# Review of nanobody variants against a WXG100 family protein

A glutamate stood out on the helical face studied here, a charged side chain set among leucines and isoleucines. It belonged to the target, a protein from Eubacteriales described as a WXG100 family type VII secretion target. All structures and binding outcomes below were predicted by computer, and none was measured.

Target sequence: MAQIIASTKEISNKRESLIVLSNSLKNKISLLETLGNSLNSMWEGAAKEKYVKQLKTDISKMRNLLKTILEFILILEKIIAIYNKAEKKNEATAVS

Starting nanobody: EVQLVESGGGLVQPGGSLTLSCAASGFTFSDAAMAWYRQAPGKKRELVAGILSSGNAFYMDSVKGRFTISRDNAKNSVYLQMNSLRAEDTAVYYCAAYIIKIDPDYFRLVYWGQGTLVTVSS

Modelled complex:
Amino acid sequence: MAQIIASTKEISNKRESLIVLSNSLKNKISLLETLGNSLNSMWEGAAKEKYVKQLKTDISKMRNLLKTILEFILILEKIIAIYNKAEKKNEATAVS
Amino acid sequence: EVQLVESGGGLVQPGGSLTLSCAASGFTFSDAAMAWYRQAPGKKRELVAGILSSGNAFYMDSVKGRFTISRDNAKNSVYLQMNSLRAEDTAVYYCAAYIIKIDPDYFRLVYWGQGTLVTVSS
């Protein structure tokens, strides 16, 4: 039984959701970097050094997540292109 | 700031070969996934091939076996080797970058070059 697990519309919606998430994540990274720079300039001591190190690590993890999401968006572009070709073939068959 | 400059397009006979290049600047190239798209006259822009930051590549069926995408992170460049060219490969070819760049323009997750024309004609 040929069953399409997800439609082109569903895949396109998921791609759009990832784009929105990517933009939100970019904003969060920018805010955290700005905040971290402010704290680094205003705060001294061993506790600050540990906090700033952890913050840099967390920001790096967020950047890696964003990289992964962007690569997945490119993969979704491939999948969408495949599905659109199949949909055009089905439409042509239905007309004939 | 982000710049993608394609080159290497031209006129070639069927069965011929061309190498397209895309020089990138303004972002951390090694973190970016890169792709080639093309747009034939009167048609929508279509994905041709992609290459992940890892170097893992994929191809659309229409070009698989004939085209090879590669990247050189030291030169901030991505390439498309096109062999066994056909008339249907005639198009403007665009380099695209899927990059991590923080700026106020939130909708721009994909950056595009201006394109290079490939004409396959006898």

Residues are numbered sequentially along each chain, not by an antibody scheme. At the start, the binder's CDR2 loop met that glutamate, Glu71, while CDR3 reached across the target's Leu70 to the helix bearing Asn23 and Lys26. Each trial was made from and compared with the baseline, the best design up to that point.

Trial 1. Mutating phenylalanine 107 to asparagine and leucine 109 to isoleucine, both in CDR3, sent computed binding up. The phenylalanine had only grazed the target's Asn23, whereas the asparagine packed against it and formed a backbone hydrogen bond. Residue 109 kept the target's Ile19 and Leu70 and exchanged Ser22 for Ile73, a more natural partner for a hydrocarbon side chain. Either mutation could have helped, and both entered the baseline.

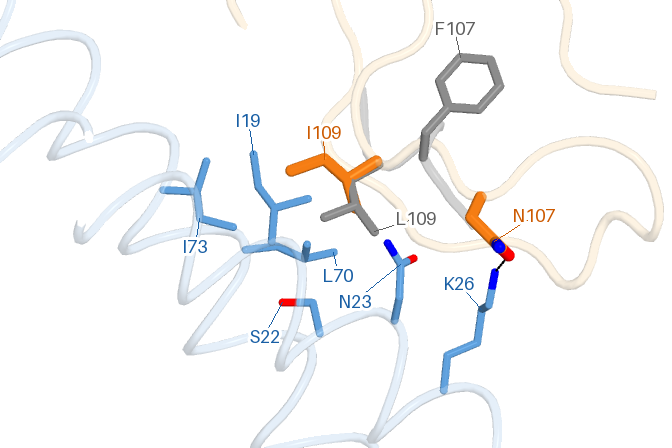
Phenylalanine 107 to asparagine and leucine 109 to isoleucine, with old side chains gray, new ones orange, and target residues including Ile19, Asn23 and Ile73 blue. The close-ups each come from a single predicted structure, whose polar contacts are dashed; only those that persist from model to model count as bonds in the text.

Trial 2. With isoleucine 102 changed to phenylalanine in CDR3, computed binding stayed about level. The ring lay against the target's Lys26 and Ser30, as the isoleucine had, while the binder's Asn107 lost its packing on Asn23. The added bulk found no new partner, and isoleucine was kept.

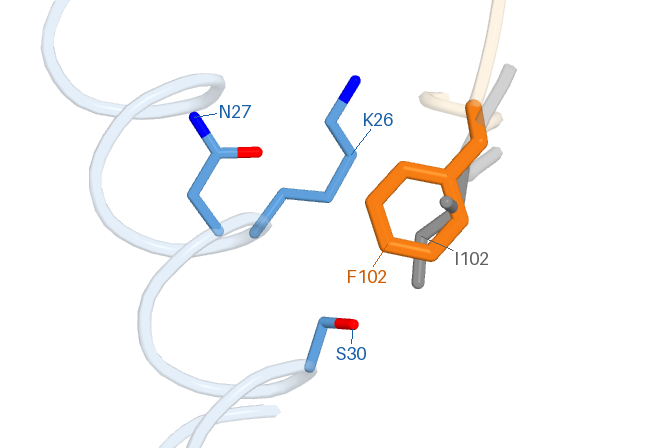
Isoleucine 102 to phenylalanine, beside the target's Lys26, Asn27 and Ser30.

Trial 3. Aspartate 31 to glutamate in CDR1, together with leucine 52 to asparagine in CDR2, drove computed binding far down. Asp31 had brushed the target's Lys67, and Leu52 had rested against its Glu71. The variant could not be placed reliably, so its contacts were unknown. A smaller, polar residue at 52 may have packed poorly, but the two effects could not be separated.

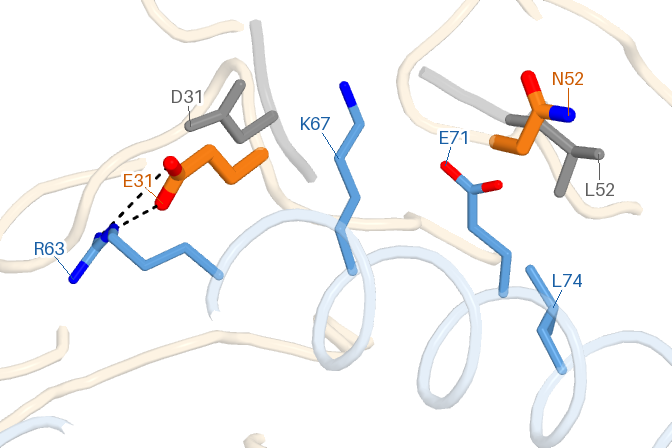
Aspartate 31 to glutamate and leucine 52 to asparagine, with the target's Arg63, Lys67, Glu71 and Leu74.

Trial 4. Changing tyrosine 98 to tryptophan in CDR3 made little difference to computed binding. Both rings covered the target's Ile73 and Leu74, suggesting that either suited this hydrophobic patch. Contact with the target's Glu77 passed from residue 98 to the binder's Tyr37, and the binder's Ala35 lost touch with Leu74. Tyrosine stayed.

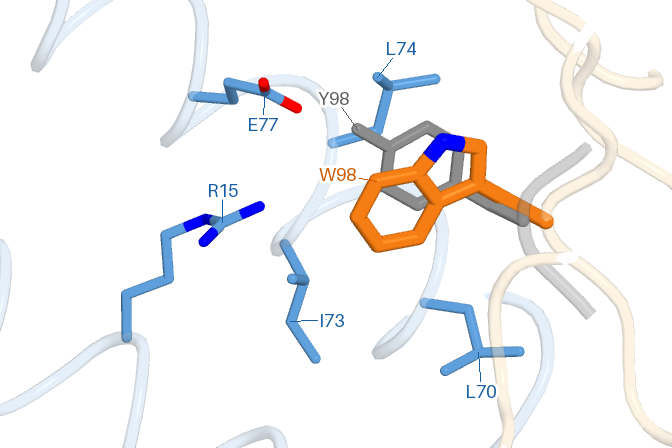
Tyrosine 98 to tryptophan, near the target's Leu70, Ile73, Leu74 and Glu77.

Trial 5. After two CDR2 mutations, leucine 52 to histidine and serine 53 to proline, computed binding went down sharply. Both original residues had engaged the target's Glu71, the serine through side-chain and backbone hydrogen bonds. No dependable complex emerged for the variant. Proline has neither a hydroxyl nor a backbone NH to offer a carboxylate, though the histidine could also have been responsible.

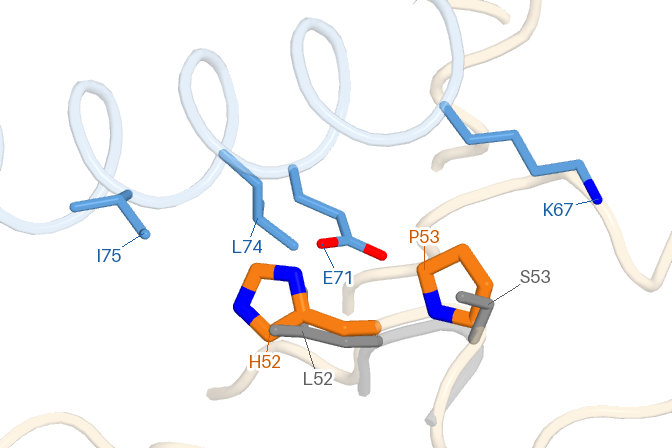
Leucine 52 to histidine and serine 53 to proline, with the target's Lys67, Glu71, Leu74 and Ile75.

Trial 6. Glycine 50 to phenylalanine, in CDR2, took computed binding a long way down. The glycine had made no lasting contact with the target, and the variant's position was uncertain. A large ring where there had been no side chain probably crowded the interface or disturbed the loop.

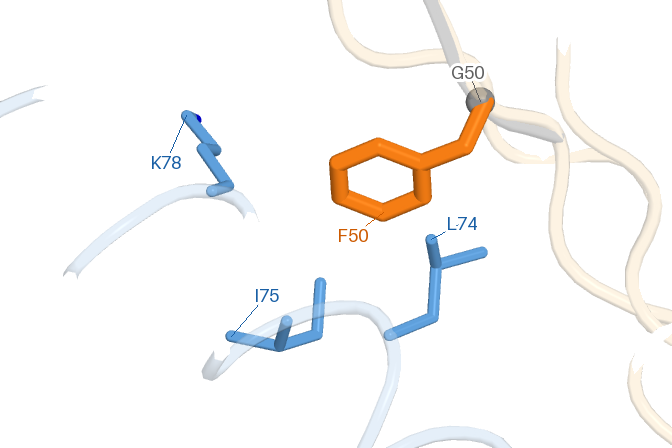
Glycine 50 to phenylalanine, overlaid on the earlier design's pose near the target's Leu74, Ile75 and Lys78.

Trial 7. When methionine 34 to aspartate in CDR1 was paired with serine 53 to arginine in CDR2, computed binding fell steeply. Met34 had scarcely reached the target's Leu74, while Ser53 had hydrogen-bonded to its Glu71. Arginine can pair with glutamate, but there was no trustworthy pose to show it. The methionine's position usually faces into a nanobody's core, so a charge there may have unsettled the fold.

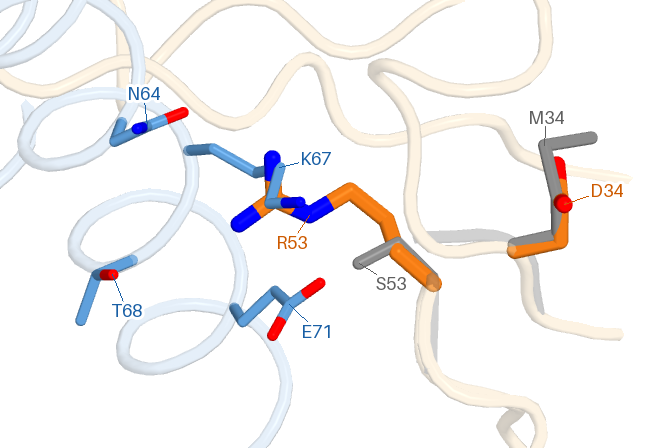
Methionine 34 to aspartate and serine 53 to arginine, overlaid on the earlier pose with the target's Asn64, Lys67, Thr68 and Glu71.

Trial 8. Proline 104 to serine, in CDR3, moved computed binding up. The proline had lacked a regular partner, but the serine made a backbone hydrogen bond with the target's Lys26. The binder's Ile102 also reached the target's Arg63, although Asn107 gave up its backbone bond to the target's Asn23. Removing the proline ring may have let the loop settle around the lysine. Ser104 joined the baseline.

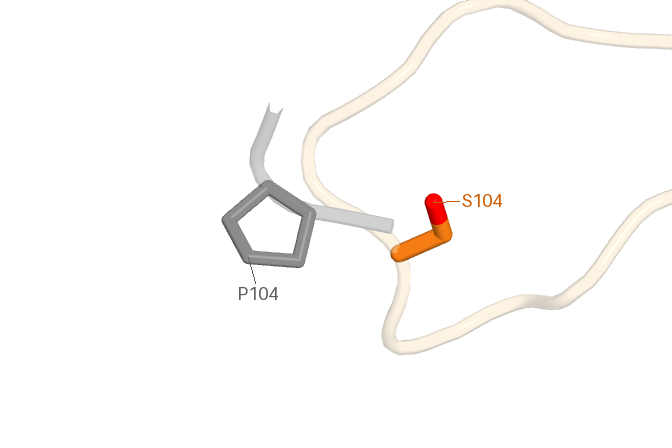
Proline 104 to serine, with the old binder overlaid on the new pose and no target residue near enough to draw.

Trial 9. Mutating serine 53 to methionine left computed binding essentially unchanged. This CDR2 residue lost its side-chain hydrogen bond to the target's Glu71, kept the backbone one, and packed along Lys67, Leu70 and Glu71. The binder's Asp31 and Leu52 gained packing on the target's Lys67 and Ile75 respectively, and Tyr98 hydrogen-bonded to the target's Glu77. These gains may have offset the missing hydroxyl. The baseline kept serine.

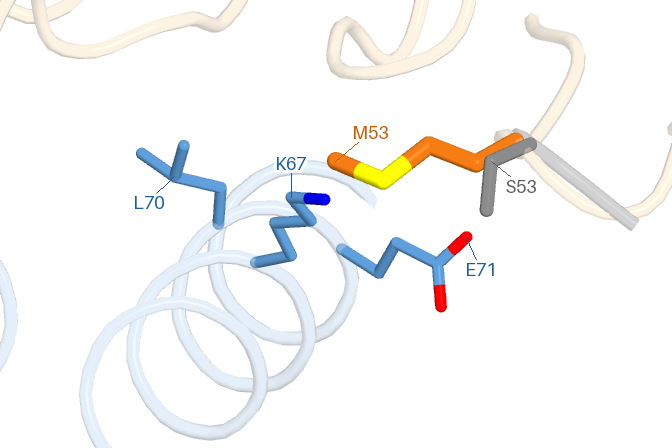
Serine 53 to methionine, beside the target's Lys67, Leu70 and Glu71.

Trial 10. Isoleucine 102 to serine and asparagine 107 to aspartate, both in CDR3, brought computed binding down. Ile102 had packed among the target's Lys26, Ile29, Ser30 and Arg63, and the serine held none of them. Asn107 had touched the target's Asn23 and hydrogen-bonded to Lys26, but the aspartate only skimmed both. The binder's Ser104 also lost its bond to Lys26. Removing a hydrophobic anchor plausibly loosened the loop, though neither mutation was tested alone.

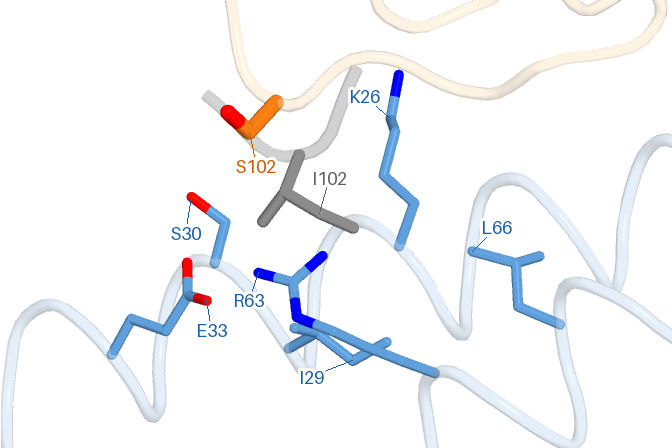
Isoleucine 102 to serine, among the target's Lys26, Ile29, Ser30 and Arg63.

Trial 11. With leucine 52 mutated to arginine in CDR2, computed binding went down. The arginine still lay against the target's Glu71 and added Ile75, but formed no salt bridge. Elsewhere, the binder's Ala35 came away from the target's Leu74, and Asn107 lost its hydrogen bond to the target's Lys26. The longer side chain may have shifted how the nanobody sat.

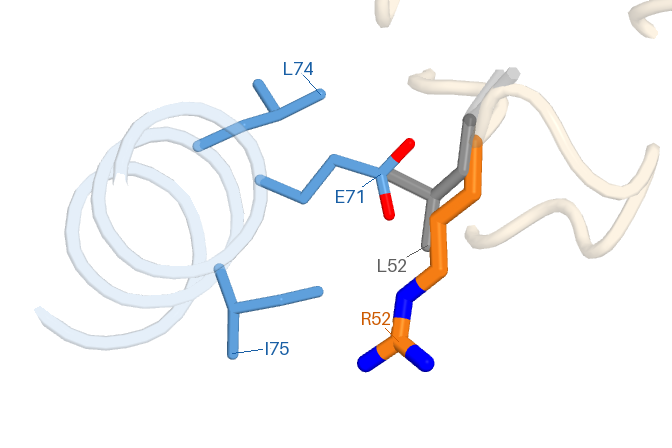
Leucine 52 to arginine, near the target's Glu71, Leu74 and Ile75.

Trial 12. Serine 53 to phenylalanine in CDR2 and lysine 101 to serine in CDR3 together produced a large drop in computed binding. Ser53 had bonded to the target's Glu71, whereas Lys101 had only marginal contact with its Lys26. No credible arrangement was predicted for the variant. A rigid ring might not fit where flexible methionine had, but an effect from position 101 could not be excluded.

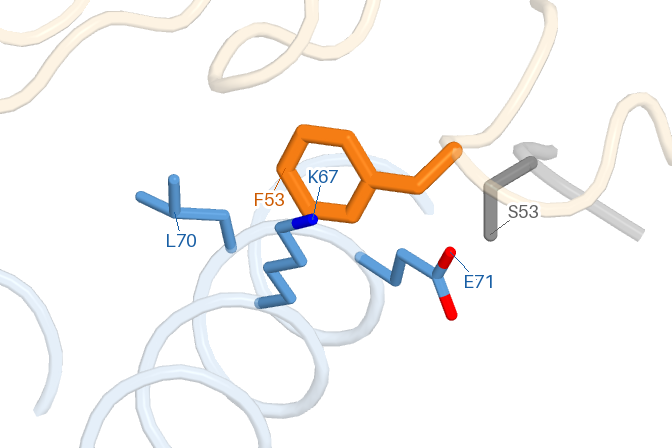
Serine 53 to phenylalanine, with the target's Lys67, Leu70 and Glu71.

Trial 13. Phenylalanine 58 to tyrosine in CDR2, combined with asparagine 107 to glutamine in CDR3, sent computed binding far down. Phe58 had leaned on the target's Leu74 and Lys78, and Asn107 had engaged its Asn23 and Lys26. An added hydroxyl or methylene could have upset a close fit, but without a reliable structure the size of the loss went unexplained.

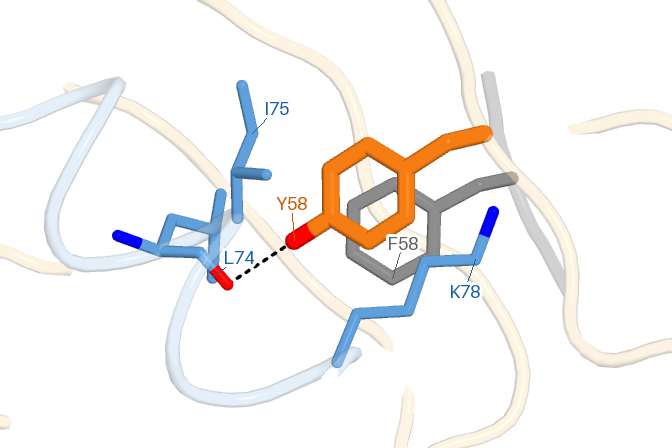
Phenylalanine 58 to tyrosine, beside the target's Leu74, Ile75 and Lys78.

Trial 14. On changing serine 104 to glycine in CDR3, computed binding declined. The binder's residues 104, 106 and 107 all lost hydrogen bonds to the target's Lys26, although Lys101 gained a backbone bond to it. Asn107 also left the target's Asn23. Since serine outperformed both proline and glycine, the loop seemed to need some freedom here, but less than glycine allowed.

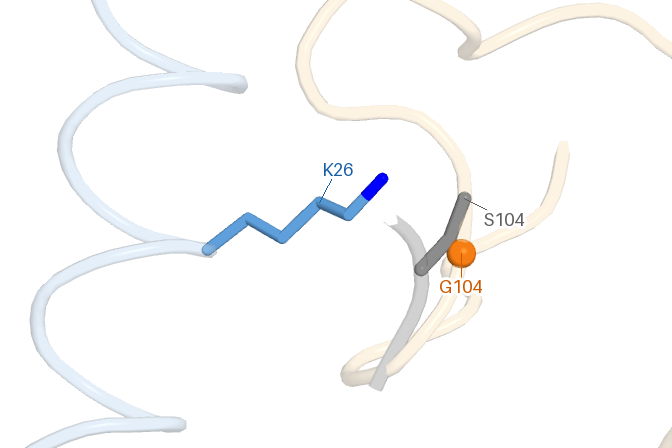
Serine 104 to glycine, next to the target's Lys26.

Trial 15. Leucine 52 to histidine, this time alone, pushed computed binding down heavily. The leucine had packed against the target's Glu71, and the variant had no well-defined placement. The histidine could therefore have accounted for trial 5, leaving the proline's effect unknown. A polar ring apparently substituted poorly for an aliphatic side chain in this part of CDR2.

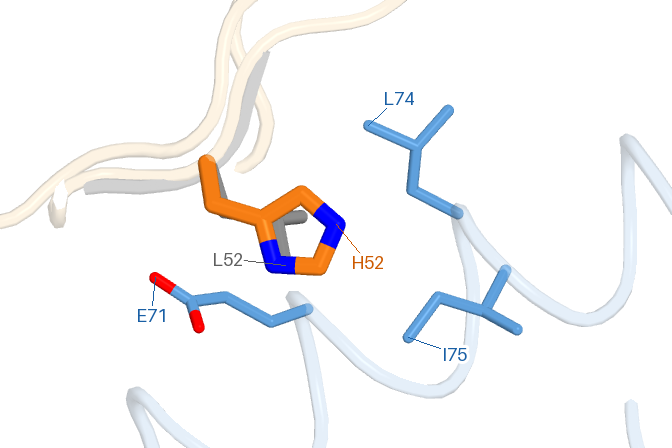
Leucine 52 to histidine, overlaid on the earlier pose with the target's Glu71, Leu74 and Ile75.

Trial 16. After isoleucine 99 was mutated to threonine in CDR3, computed binding held steady. Both side chains barely reached the target's Leu70, so the change in polarity presumably had little to act on. Isoleucine remained.

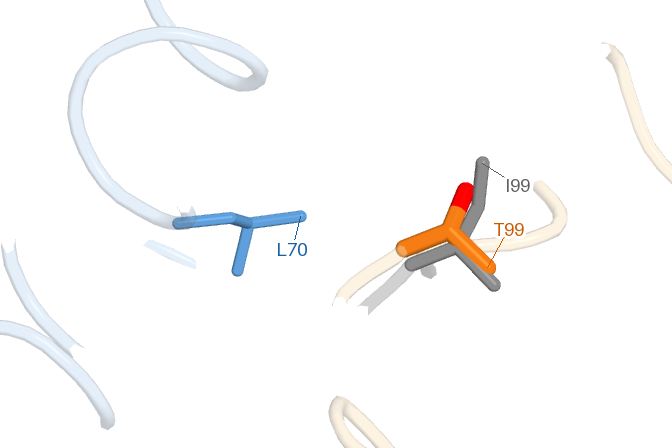
Isoleucine 99 to threonine, near the target's Leu70.

Trial 17. Tyrosine 106 to aspartate and asparagine 107 to aspartate, neighbors in CDR3, took computed binding up. Residue 106 kept its backbone hydrogen bond with the target's Lys26. Asp107 formed a salt bridge to that lysine in place of a hydrogen bond, and added a backbone bond to its packing on the target's Asn23. Charge pairing was a likely reason, though Asp107 had made no such bridge alongside Ser102 in trial 10. Neither aspartate could be credited alone, and both entered the baseline.

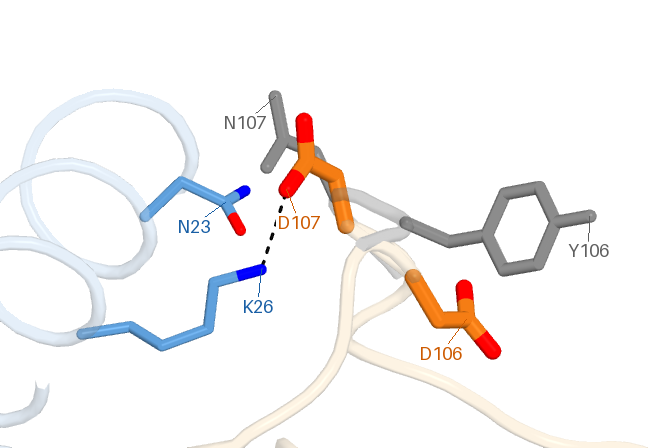
Tyrosine 106 to aspartate and asparagine 107 to aspartate, with the target's Asn23 and Lys26.

Trial 18. With phenylalanine 58 to leucine in CDR2 and aspartate 106 to tyrosine in CDR3, computed binding went down by a wide margin. The leucine lost the ring's contacts with the target's Leu74 and Lys78, and the tyrosine hardly met its Lys26. The binder's Ala35, Leu47 and Ile100 parted from the target's Leu74, Glu77 and Asn23 respectively, while Ala33 picked up the target's Glu71. Earlier baselines had tolerated Tyr106, which made the missing ring the likelier, though unproven, cause.

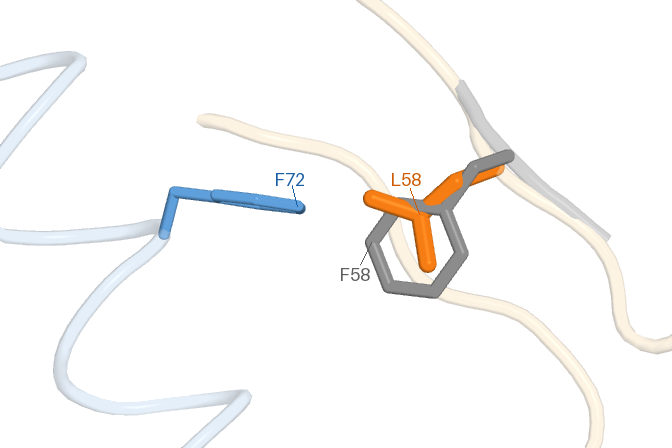
Phenylalanine 58 to leucine, with the old binder overlaid on the new pose and the target's Phe72 drawn.

The best design came from trial 17, with computed binding far above that of the start. It carried proline 104 to serine, tyrosine 106 to aspartate, phenylalanine 107 to aspartate and leucine 109 to isoleucine, and its interface was predicted with confidence.

Final nanobody: EVQLVESGGGLVQPGGSLTLSCAASGFTFSDAAMAWYRQAPGKKRELVAGILSSGNAFYMDSVKGRFTISRDNAKNSVYLQMNSLRAEDTAVYYCAAYIIKIDSDDDRIVYWGQGTLVTVSS

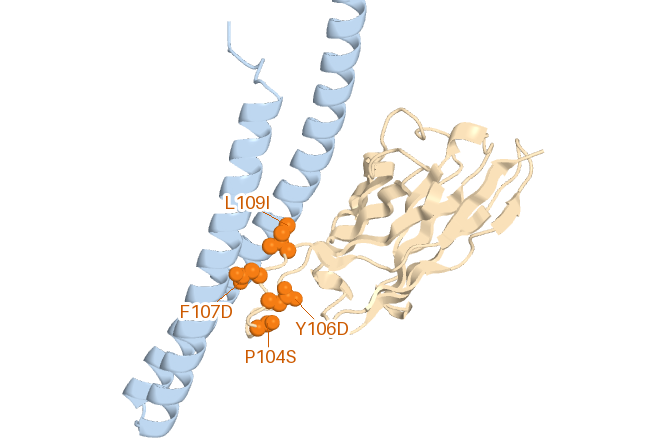
The whole final complex, with the target pale blue, the binder pale orange and side chains that differ from the start as orange spheres.

Overall, the predictions favored a CDR3 that surrounded the target's Lys26 with polar partners: backbone hydrogen bonds from Ser104 and Asp106, and a salt bridge from Asp107. They also favored hydrophobic support on either side, with the binder's Ile100 and Ile102 spanning the two helices and Ile109 meeting the target's Ile19, Leu70 and Ile73. Around the target's Leu74, the preferred binder residues were phenylalanine at 58 and an aromatic ring, tyrosine or tryptophan, at 98. Beside the target's Glu71 they were leucine at 52 and serine or methionine at 53, both of which preserved the backbone hydrogen bond. One possible repulsion, between the binder's Asp103 and the target's Glu33, remained untested.

In the binder, the predictions argued most directly against phenylalanine at 50, histidine or arginine at 52, and proline or glycine at 104. On the weaker evidence of paired mutations, they also discouraged a charge at 34, a small polar residue at 102, replacement of Phe58, and proline, arginine or phenylalanine at 53.